Designing a minibinder against PqqD

The target is coenzyme PQQ synthesis protein D (PqqD) from Listeriaceae: MRKKERRNMLEEIPVLKDDLVLEVADQEKYLIVPRSAWLERVATKLLKQPTERRIKLDEHGYFILSQMDGETSIPEMEERFSRTFGNEDGMSLSRLVRFLQIMDSYSWLKWKRG

The starting minibinder is: MTDSEIAEALLEIAEEKGLADAIVASDGHIDYEAQLNGEYGFGISEMNFIAQERFPEVSDERIDRILKEVKRRARERQ

Here is the predicted structure of the unmutated complex.
Amino acid sequence: MRKKERRNMLEEIPVLKDDLVLEVADQEKYLIVPRSAWLERVATKLLKQPTERRIKLDEHGYFILSQMDGETSIPEMEERFSRTFGNEDGMSLSRLVRFLQIMDSYSWLKWKRG
Amino acid sequence: MTDSEIAEALLEIAEEKGLADAIVASDGHIDYEAQLNGEYGFGISEMNFIAQERFPEVSDERIDRILKEVKRRARERQ
């Protein structure tokens, strides 16, 4: 049923969309997001900025995004995260889900069934 | 909008979304012994995502400076 599937994000495998790239430069970690400038050049006016955005990631965000290999589910990501960084207050899963929901709201993720 | 106005707008969003504590904790100035990587969650990444999407006309470098100011303001409110 549709209502059960819409609530069961945890059975899916999140993956960055193909045009997004993780980058490490000068000991900083970034998510590289292409601007939609190609399709926007006519309608929106060109922004006077690079063709992509370099969005700084904290250590935790980079870790999760680096796990996105097309085969790693959210519970597996959370388990690996907790093993690496701890989960002293028991909140790591809820924080991970929120993080992914924010990314999904910007259409940066695609979802596979495990 | 000025950097100060953008910083205030982002701080209000952070407070609304429950991100302010994570932002403060990631600085480590609150308490060195409470400075734990696991406790701040993904708050800095989330704030960068929100800032870049909310103010797409603002350069990456300017966003970085503004987010440092957001951290400072969040800390002062505690």

Every structure and binding effect described here is computed rather than measured.

1. The first round gives the binder phenylalanine in place of Leu19, tyrosine in place of Phe42 and histidine in place of Phe49. Leu19 rests on target Arg98, Phe42 fills a target pocket including His60, Ile64, Phe81 and Phe99, and Phe49 fills another including Ile55, Met103 and Trp108. Does the modelled complex tighten or loosen? It loosens greatly, and no reliable pose emerges. More polar rings may suit these largely hydrophobic pockets poorly. The starting design remains the parent sequence.

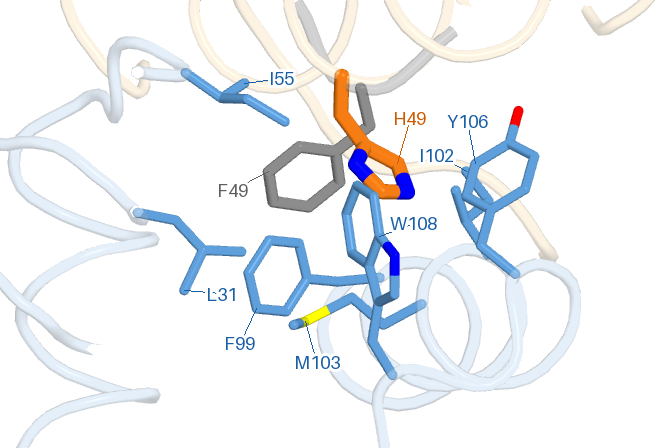
Histidine in place of Phe49, overlaid on the parent pose near target Ile55, Met103 and Trp108, with the old side chain gray, the new orange and target residues blue. The close-ups each come from a single predicted structure, whose polar contacts are dashed; the discussion ignores those that don't recur across predictions.

2. Next come asparagine in place of Gly18, arginine in place of Phe42 and glutamine in place of Glu46. Gly18 grazes target Arg98, while Glu46, one turn along helix 3 from pocket-bound Phe42, forms a salt bridge with that arginine. Is this variant predicted to bind more strongly? No, it appears far weaker, with no settled placement. Burying one charge and removing another's partner could both be costly.

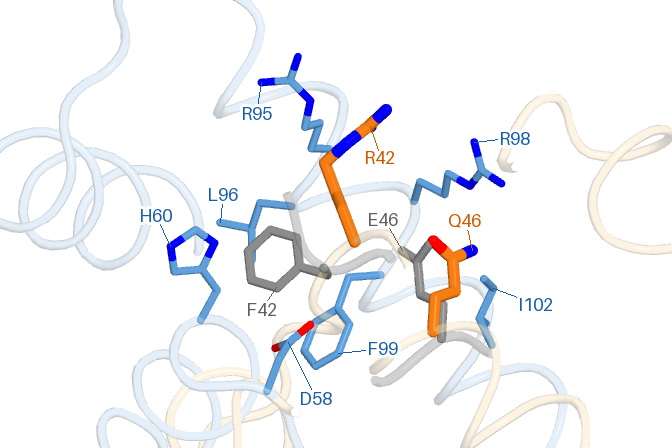
Arginine in place of Phe42 and glutamine in place of Glu46, overlaid near target His60, Arg98 and Phe99.

3. The binder takes leucine in place of Ile30, serine in place of Glu33 and leucine in place of Arg73. None of the original residues touches the target steadily. Does this hurt or help predicted binding? It hurts badly, leaving the pose uncertain. The contacts do not explain why.

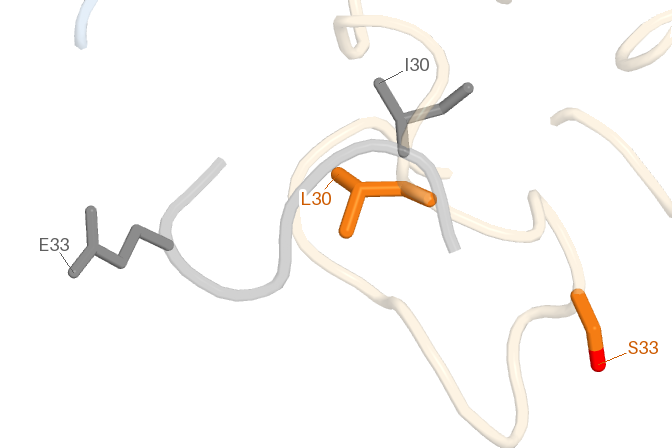
Serine in place of Glu33 and leucine in place of Ile30, overlaid with no target residue nearby.

4. This round puts asparagine in place of Tyr40, lysine in place of Ser59 and lysine in place of Asp64. Tyr40 lies against target Asp58 and His60, Ser59 brushes target Gln49, and Asp64, in helix 4, pairs with target Lys56. Would this help or hurt the modelled interaction? It hurts severely, and no dependable complex forms. Lysine facing lysine could turn attraction into repulsion.

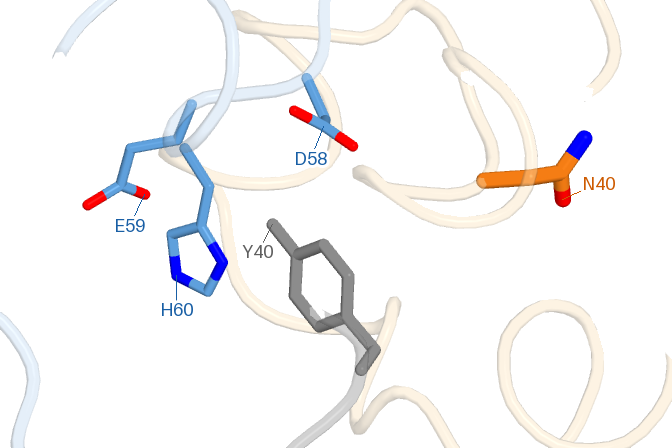
Asparagine in place of Tyr40, overlaid near target Asp58, Glu59 and His60.

5. Methionine in place of Phe42, leucine in place of Glu46 and tyrosine in place of Asp64 alter a pocket residue and the partners of target Arg98 and Lys56. Is predicted affinity left intact? No, it drops sharply, with no convincing pose. Neither salt bridge can survive, and flexible methionine may fit less snugly than a ring.

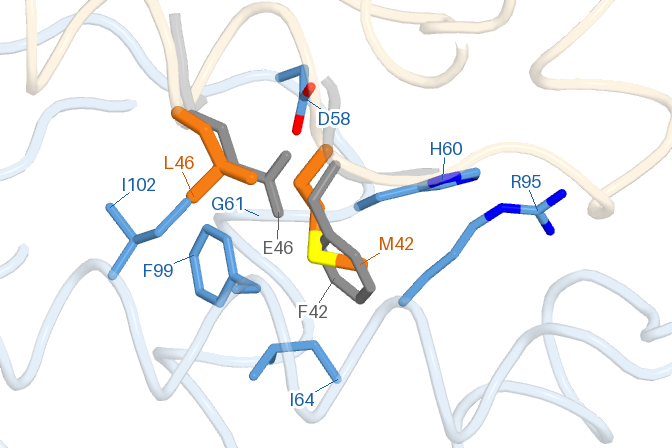
Methionine in place of Phe42 and leucine in place of Glu46, near target Ile64, Phe99 and Ile102.

6. Now the binder has asparagine in place of Asp31, aspartate in place of Glu39 and alanine in place of Ile44. Asp31 makes no lasting contact, Glu39 grazes target Arg95, and Ile44 meets target Asp58 through packing and a backbone hydrogen bond. Does the modelled complex tighten or loosen? It tightens, and this variant becomes the parent sequence. Ala44 keeps both contacts, suggesting that bulk is unnecessary there. Asn31 stays free, and Asp39 brushes target His60. Binder Ser26, Gln35 and Gly38 gain hydrogen bonds to target Glu88, Arg98 and His60, respectively, while binder Pro56, Glu57 and Asp60 lose theirs. No single substitution can take the credit.

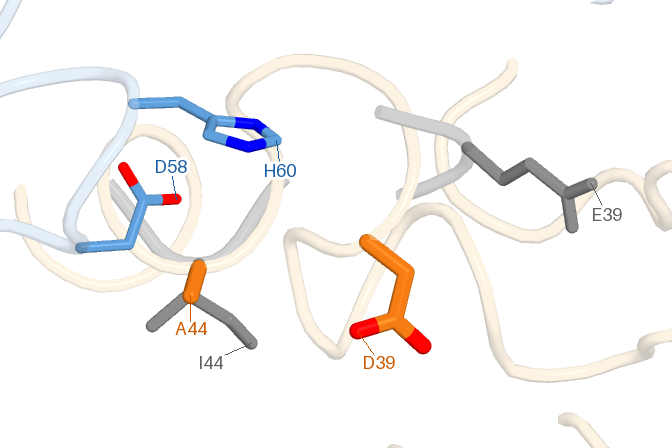
Alanine in place of Ile44 and aspartate in place of Glu39, near target Asp58 and His60.

7. A binder loop receives lysine in place of His29, serine in place of Leu36 and alanine in place of Gly38. Only Gly38 has a steady contact, its backbone bond to target His60. Is stronger binding predicted? No, it appears weaker. Lys29 skims target His60, Ser36 stays free, and Ala38 loses the bond and merely grazes target Arg98. The hydrogen bonds from binder Ser26 and Gln35 also vanish, despite gains elsewhere. Perhaps the loop needs glycine's flexibility.

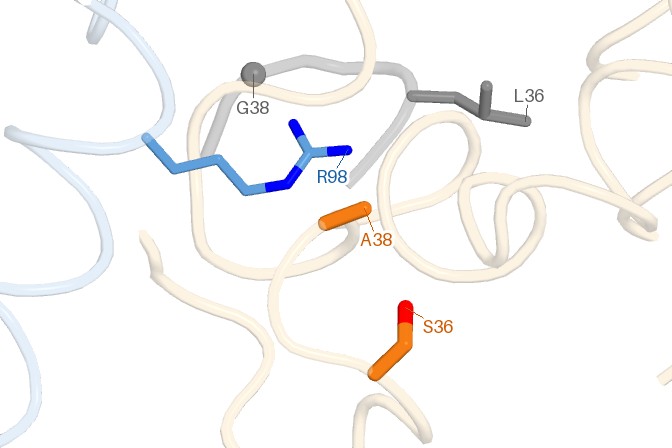
Alanine in place of Gly38 and serine in place of Leu36, with target Arg98 and the parent overlaid on the new pose.

8. Consider tyrosine in place of Arg54, tyrosine in place of Val58 and asparagine in place of Asp64. Of these, only Asp64 consistently engages the target, at Lys56. Would this help or hurt the predicted interaction? It hurts greatly, and the binder finds no clear position. Asparagine keeps aspartate's shape without its charge, which may matter, though the tyrosines could also disturb the fold.

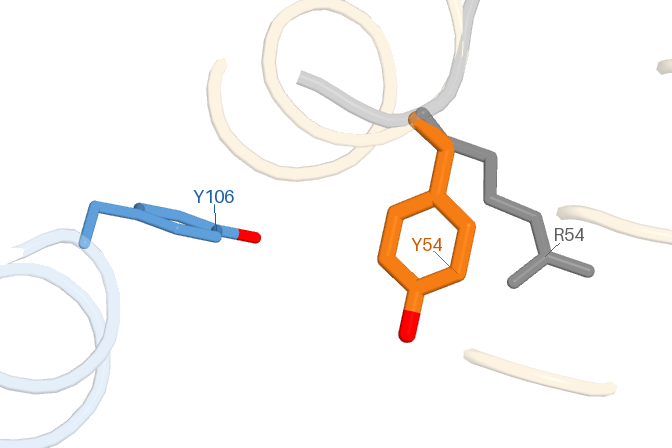
Tyrosine in place of Arg54, overlaid near target Tyr106.

9. Helix 3 takes tyrosine in place of Phe42, methionine in place of Glu46 and glycine in place of Gln52. The originals touch the target's Phe81 pocket, Arg98 and Ile55, respectively. Does this hurt or help computed binding? It hurts. Tyr42 keeps the same pocket neighbors, but Met46 retains only packing, losing the salt bridge and a hydrogen bond to the backbone of target Phe99. Gly52 leaves target Ile55 and just reaches Arg53. These losses may explain the decline.

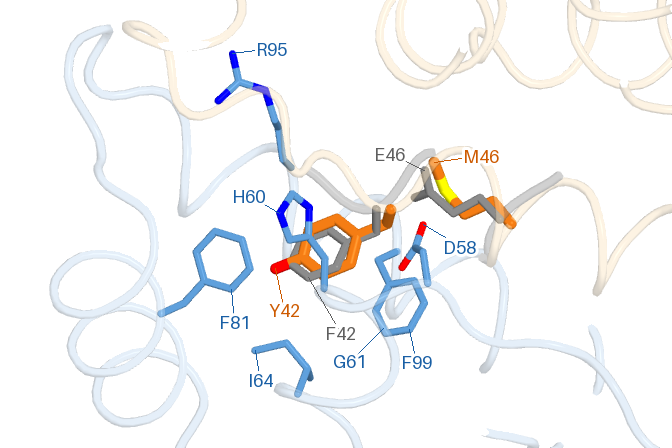
Tyrosine in place of Phe42 and methionine in place of Glu46, near target His60, Phe81 and Phe99.

10. The same positions, facing the target's pocket, Arg98 and Ile55, now carry leucine in place of Phe42, lysine in place of Glu46 and histidine in place of Gln52. Does predicted affinity hold? No, it falls steeply, without a trustworthy pose. Lys46 would probably repel target Arg98.

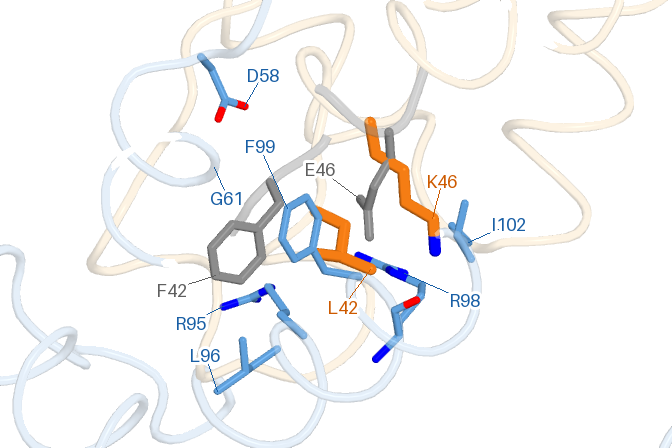
Leucine in place of Phe42 and lysine in place of Glu46, overlaid near target Arg95, Arg98 and Phe99.

11. Here leucine in place of Gly18 and glutamate in place of Asn48 accompany leucine in place of pocket-filling Phe42. Gly18 skims target Arg98, and Asn48 hydrogen-bonds to the backbone of target Lys56. Does the modelled complex tighten or loosen? It loosens markedly, and its geometry is unresolved. Leucine may underfill the pocket, and glutamate cannot donate a hydrogen bond as asparagine can.

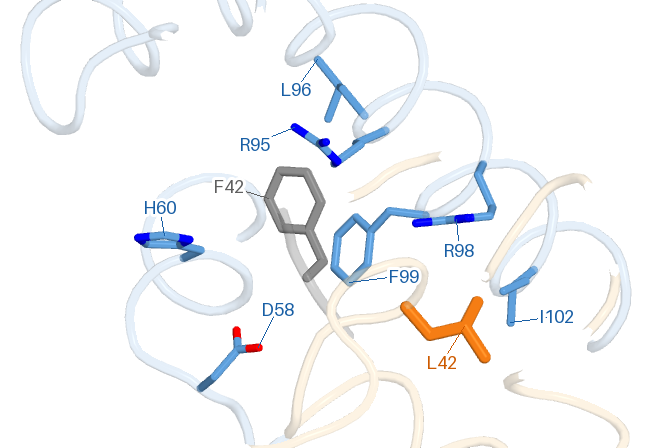
Leucine in place of Phe42, overlaid near target His60, Leu96 and Phe99.

12. This round brings tyrosine in place of Asn48, isoleucine in place of Phe49 and serine in place of Glu53. Asn48 bonds to target Lys56, Phe49 occupies its pocket, and Glu53 pairs with target Arg41 while touching Tyr106 and Trp108. Is the variant predicted to bind more strongly? No, it appears much weaker. Tyr48 merely leans on target Lys56. Ile49 gains target Tyr106 but loses Leu31, Ile55, Leu57 and Ile102, and Ser53 keeps only target Tyr106. The shorter side chains at 49 and 53 probably cover too little surface.

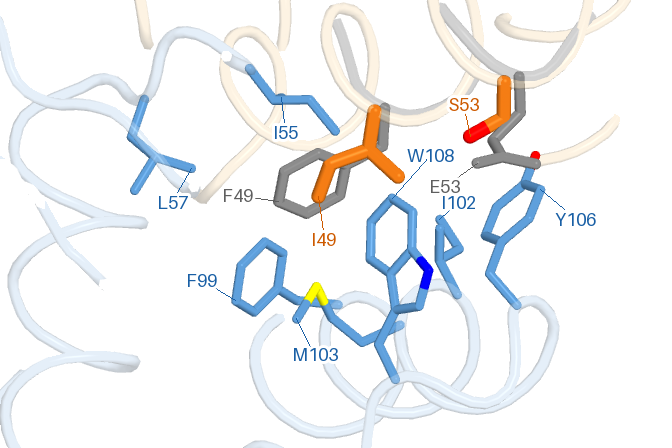
Isoleucine in place of Phe49 and serine in place of Glu53, near target Ile55, Tyr106 and Trp108.

13. Asparagine in place of Phe42, phenylalanine in place of Glu46 and glutamine in place of Asn48 change the partners of the target's Phe81 pocket, Arg98 and Lys56. Does this hurt or help predicted binding? It hurts heavily, leaving no credible arrangement. Putting a polar group in the pocket and a hydrophobic ring at the salt bridge likely mismatches both sites.

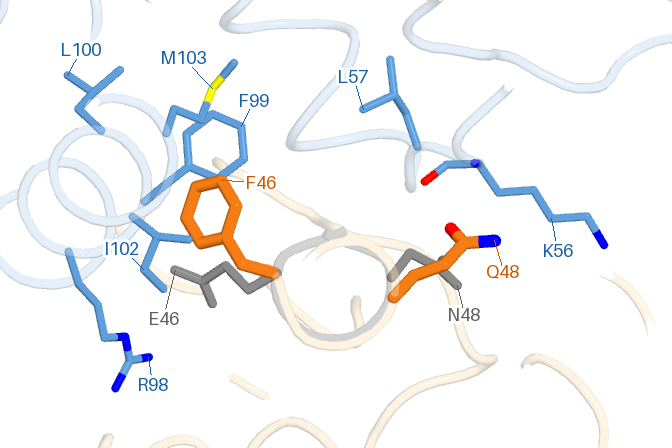
Phenylalanine in place of Glu46 and glutamine in place of Asn48, overlaid near target Lys56, Arg98 and Phe99.

14. Next are phenylalanine in place of Tyr40, asparagine in place of Ser45 and glutamine in place of Arg54. In this parent sequence, Tyr40 hydrogen-bonds to target Glu88, Ser45 bonds to both backbone and side chain of target Asp58, and Arg54 has no steady target partner. Would this help or hurt the computed interaction? It hurts greatly. Phe40 lacks the hydroxyl and bonds through its backbone to target Arg95. Asn45 bonds only to the target backbone, at Lys56 and Asp58, and Gln54 stays free. Binder Ala44 also loses its bond to target Asp58, suggesting that this network suits little serine.

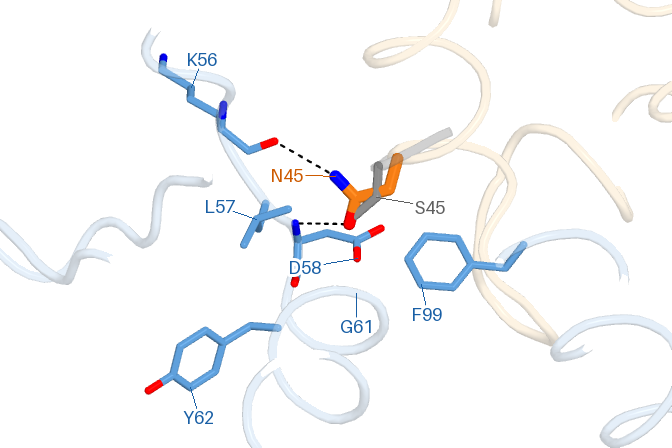
Asparagine in place of Ser45, near target Lys56, Leu57 and Asp58.

15. Leucine in place of Phe42, methionine in place of Glu46 and threonine in place of Glu53 alter a pocket residue and the partners of target Arg98 and Arg41. Is predicted affinity preserved? No, it plunges. Leu42 no longer reaches target Gly61, Ile64 or Leu96, consistent with an underfilled pocket. Met46 still packs, Thr53 touches only target Tyr106, and both salt bridges disappear.

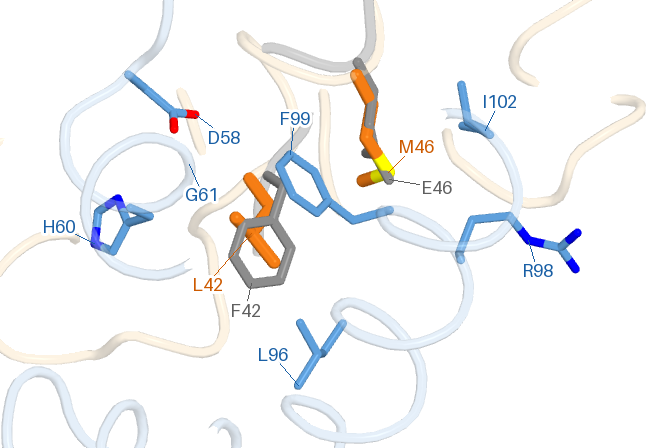
Leucine in place of Phe42 and methionine in place of Glu46, near target His60, Arg98 and Phe99.

16. The binder receives glycine in place of Ile30, isoleucine in place of Met47 and alanine in place of Gln52. Only Gln52 has a steady contact, with target Ile55. Does the modelled complex tighten or loosen? It tightens, giving a new parent sequence. Gly30 bonds backbone to backbone with target Glu59, Ala52 keeps target Ile55 and adds packing and a backbone bond to Arg53, and Ile47 remains outside the interface. Binder His29 and Tyr32 gain bonds to target Glu28 and Asp58, though those from binder Ser26 and Gln35 go. The smaller residues may allow a closer approach.

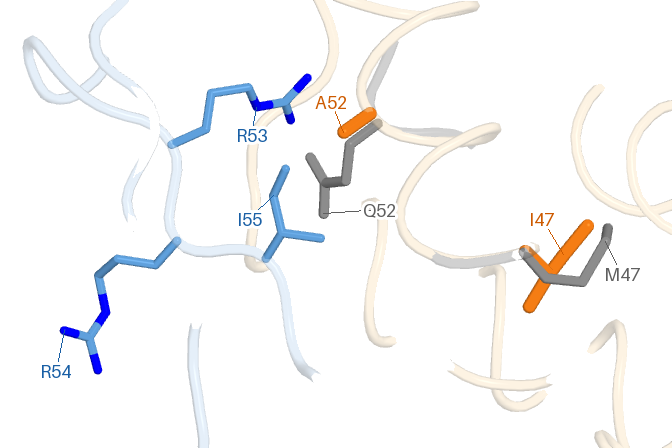
Alanine in place of Gln52 and isoleucine in place of Met47, with target Arg53, Arg54 and Ile55.

17. Valine in place of Phe42, tyrosine in place of Phe49 and lysine in place of Glu53 change both pocket residues and a contact with target Tyr106 and Trp108. Is stronger binding predicted? No, it appears far weaker, with no well-defined pose. Valine is probably too small, and tyrosine's hydroxyl may be awkward to bury.

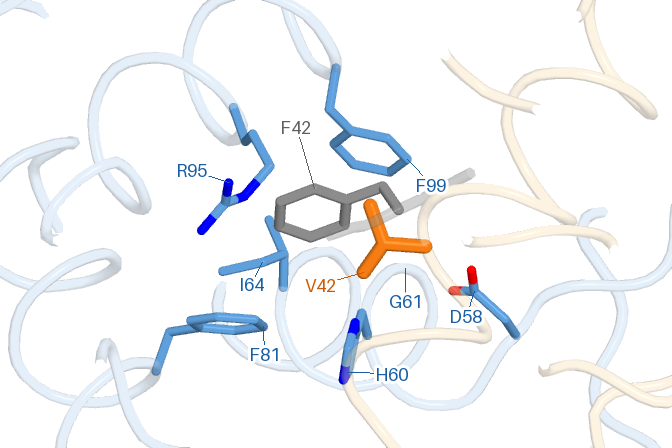
Valine in place of Phe42, overlaid near target Ile64, Phe81 and Phe99.

The best design carries the substitutions of rounds 6 and 16 and is predicted to bind far better than the start, in a confidently modelled pose: MTDSEIAEALLEIAEEKGLADAIVASDGHGNYEAQLNGDYGFGASEINFIAAERFPEVSDERIDRILKEVKRRARERQ

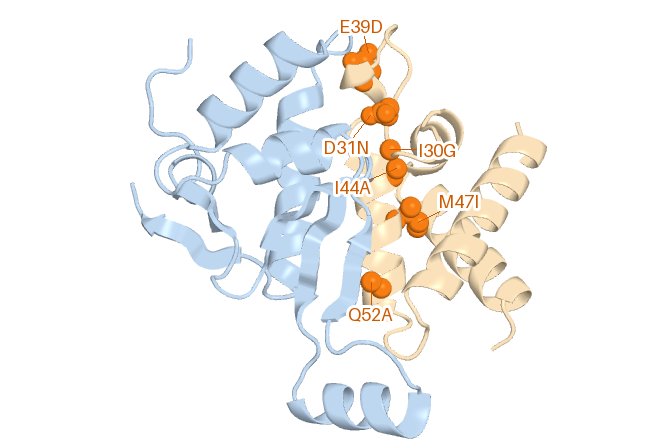
The final complex, with the target pale blue, the binder pale orange and side chains that differ from the start as orange spheres.

The predictions favor a helix that places binder Phe42 and Phe49 in hydrophobic pockets flanking target Phe99. Around them, they favor acidic Glu46 and Asp64 opposite target Arg98 and Lys56, small polar Ser45 at target Asp58, Asn48 at the backbone of target Lys56, and long Glu53 across target Tyr106 and Trp108. Glycine appears to suit binder positions 30 and 38, and alanine positions 44 and 52. Because substitutions always come in groups, each preference is an inference, but the predictions argue against shrinking either phenylalanine, making it more polar, or removing or reversing the charges at binder positions 46 and 64.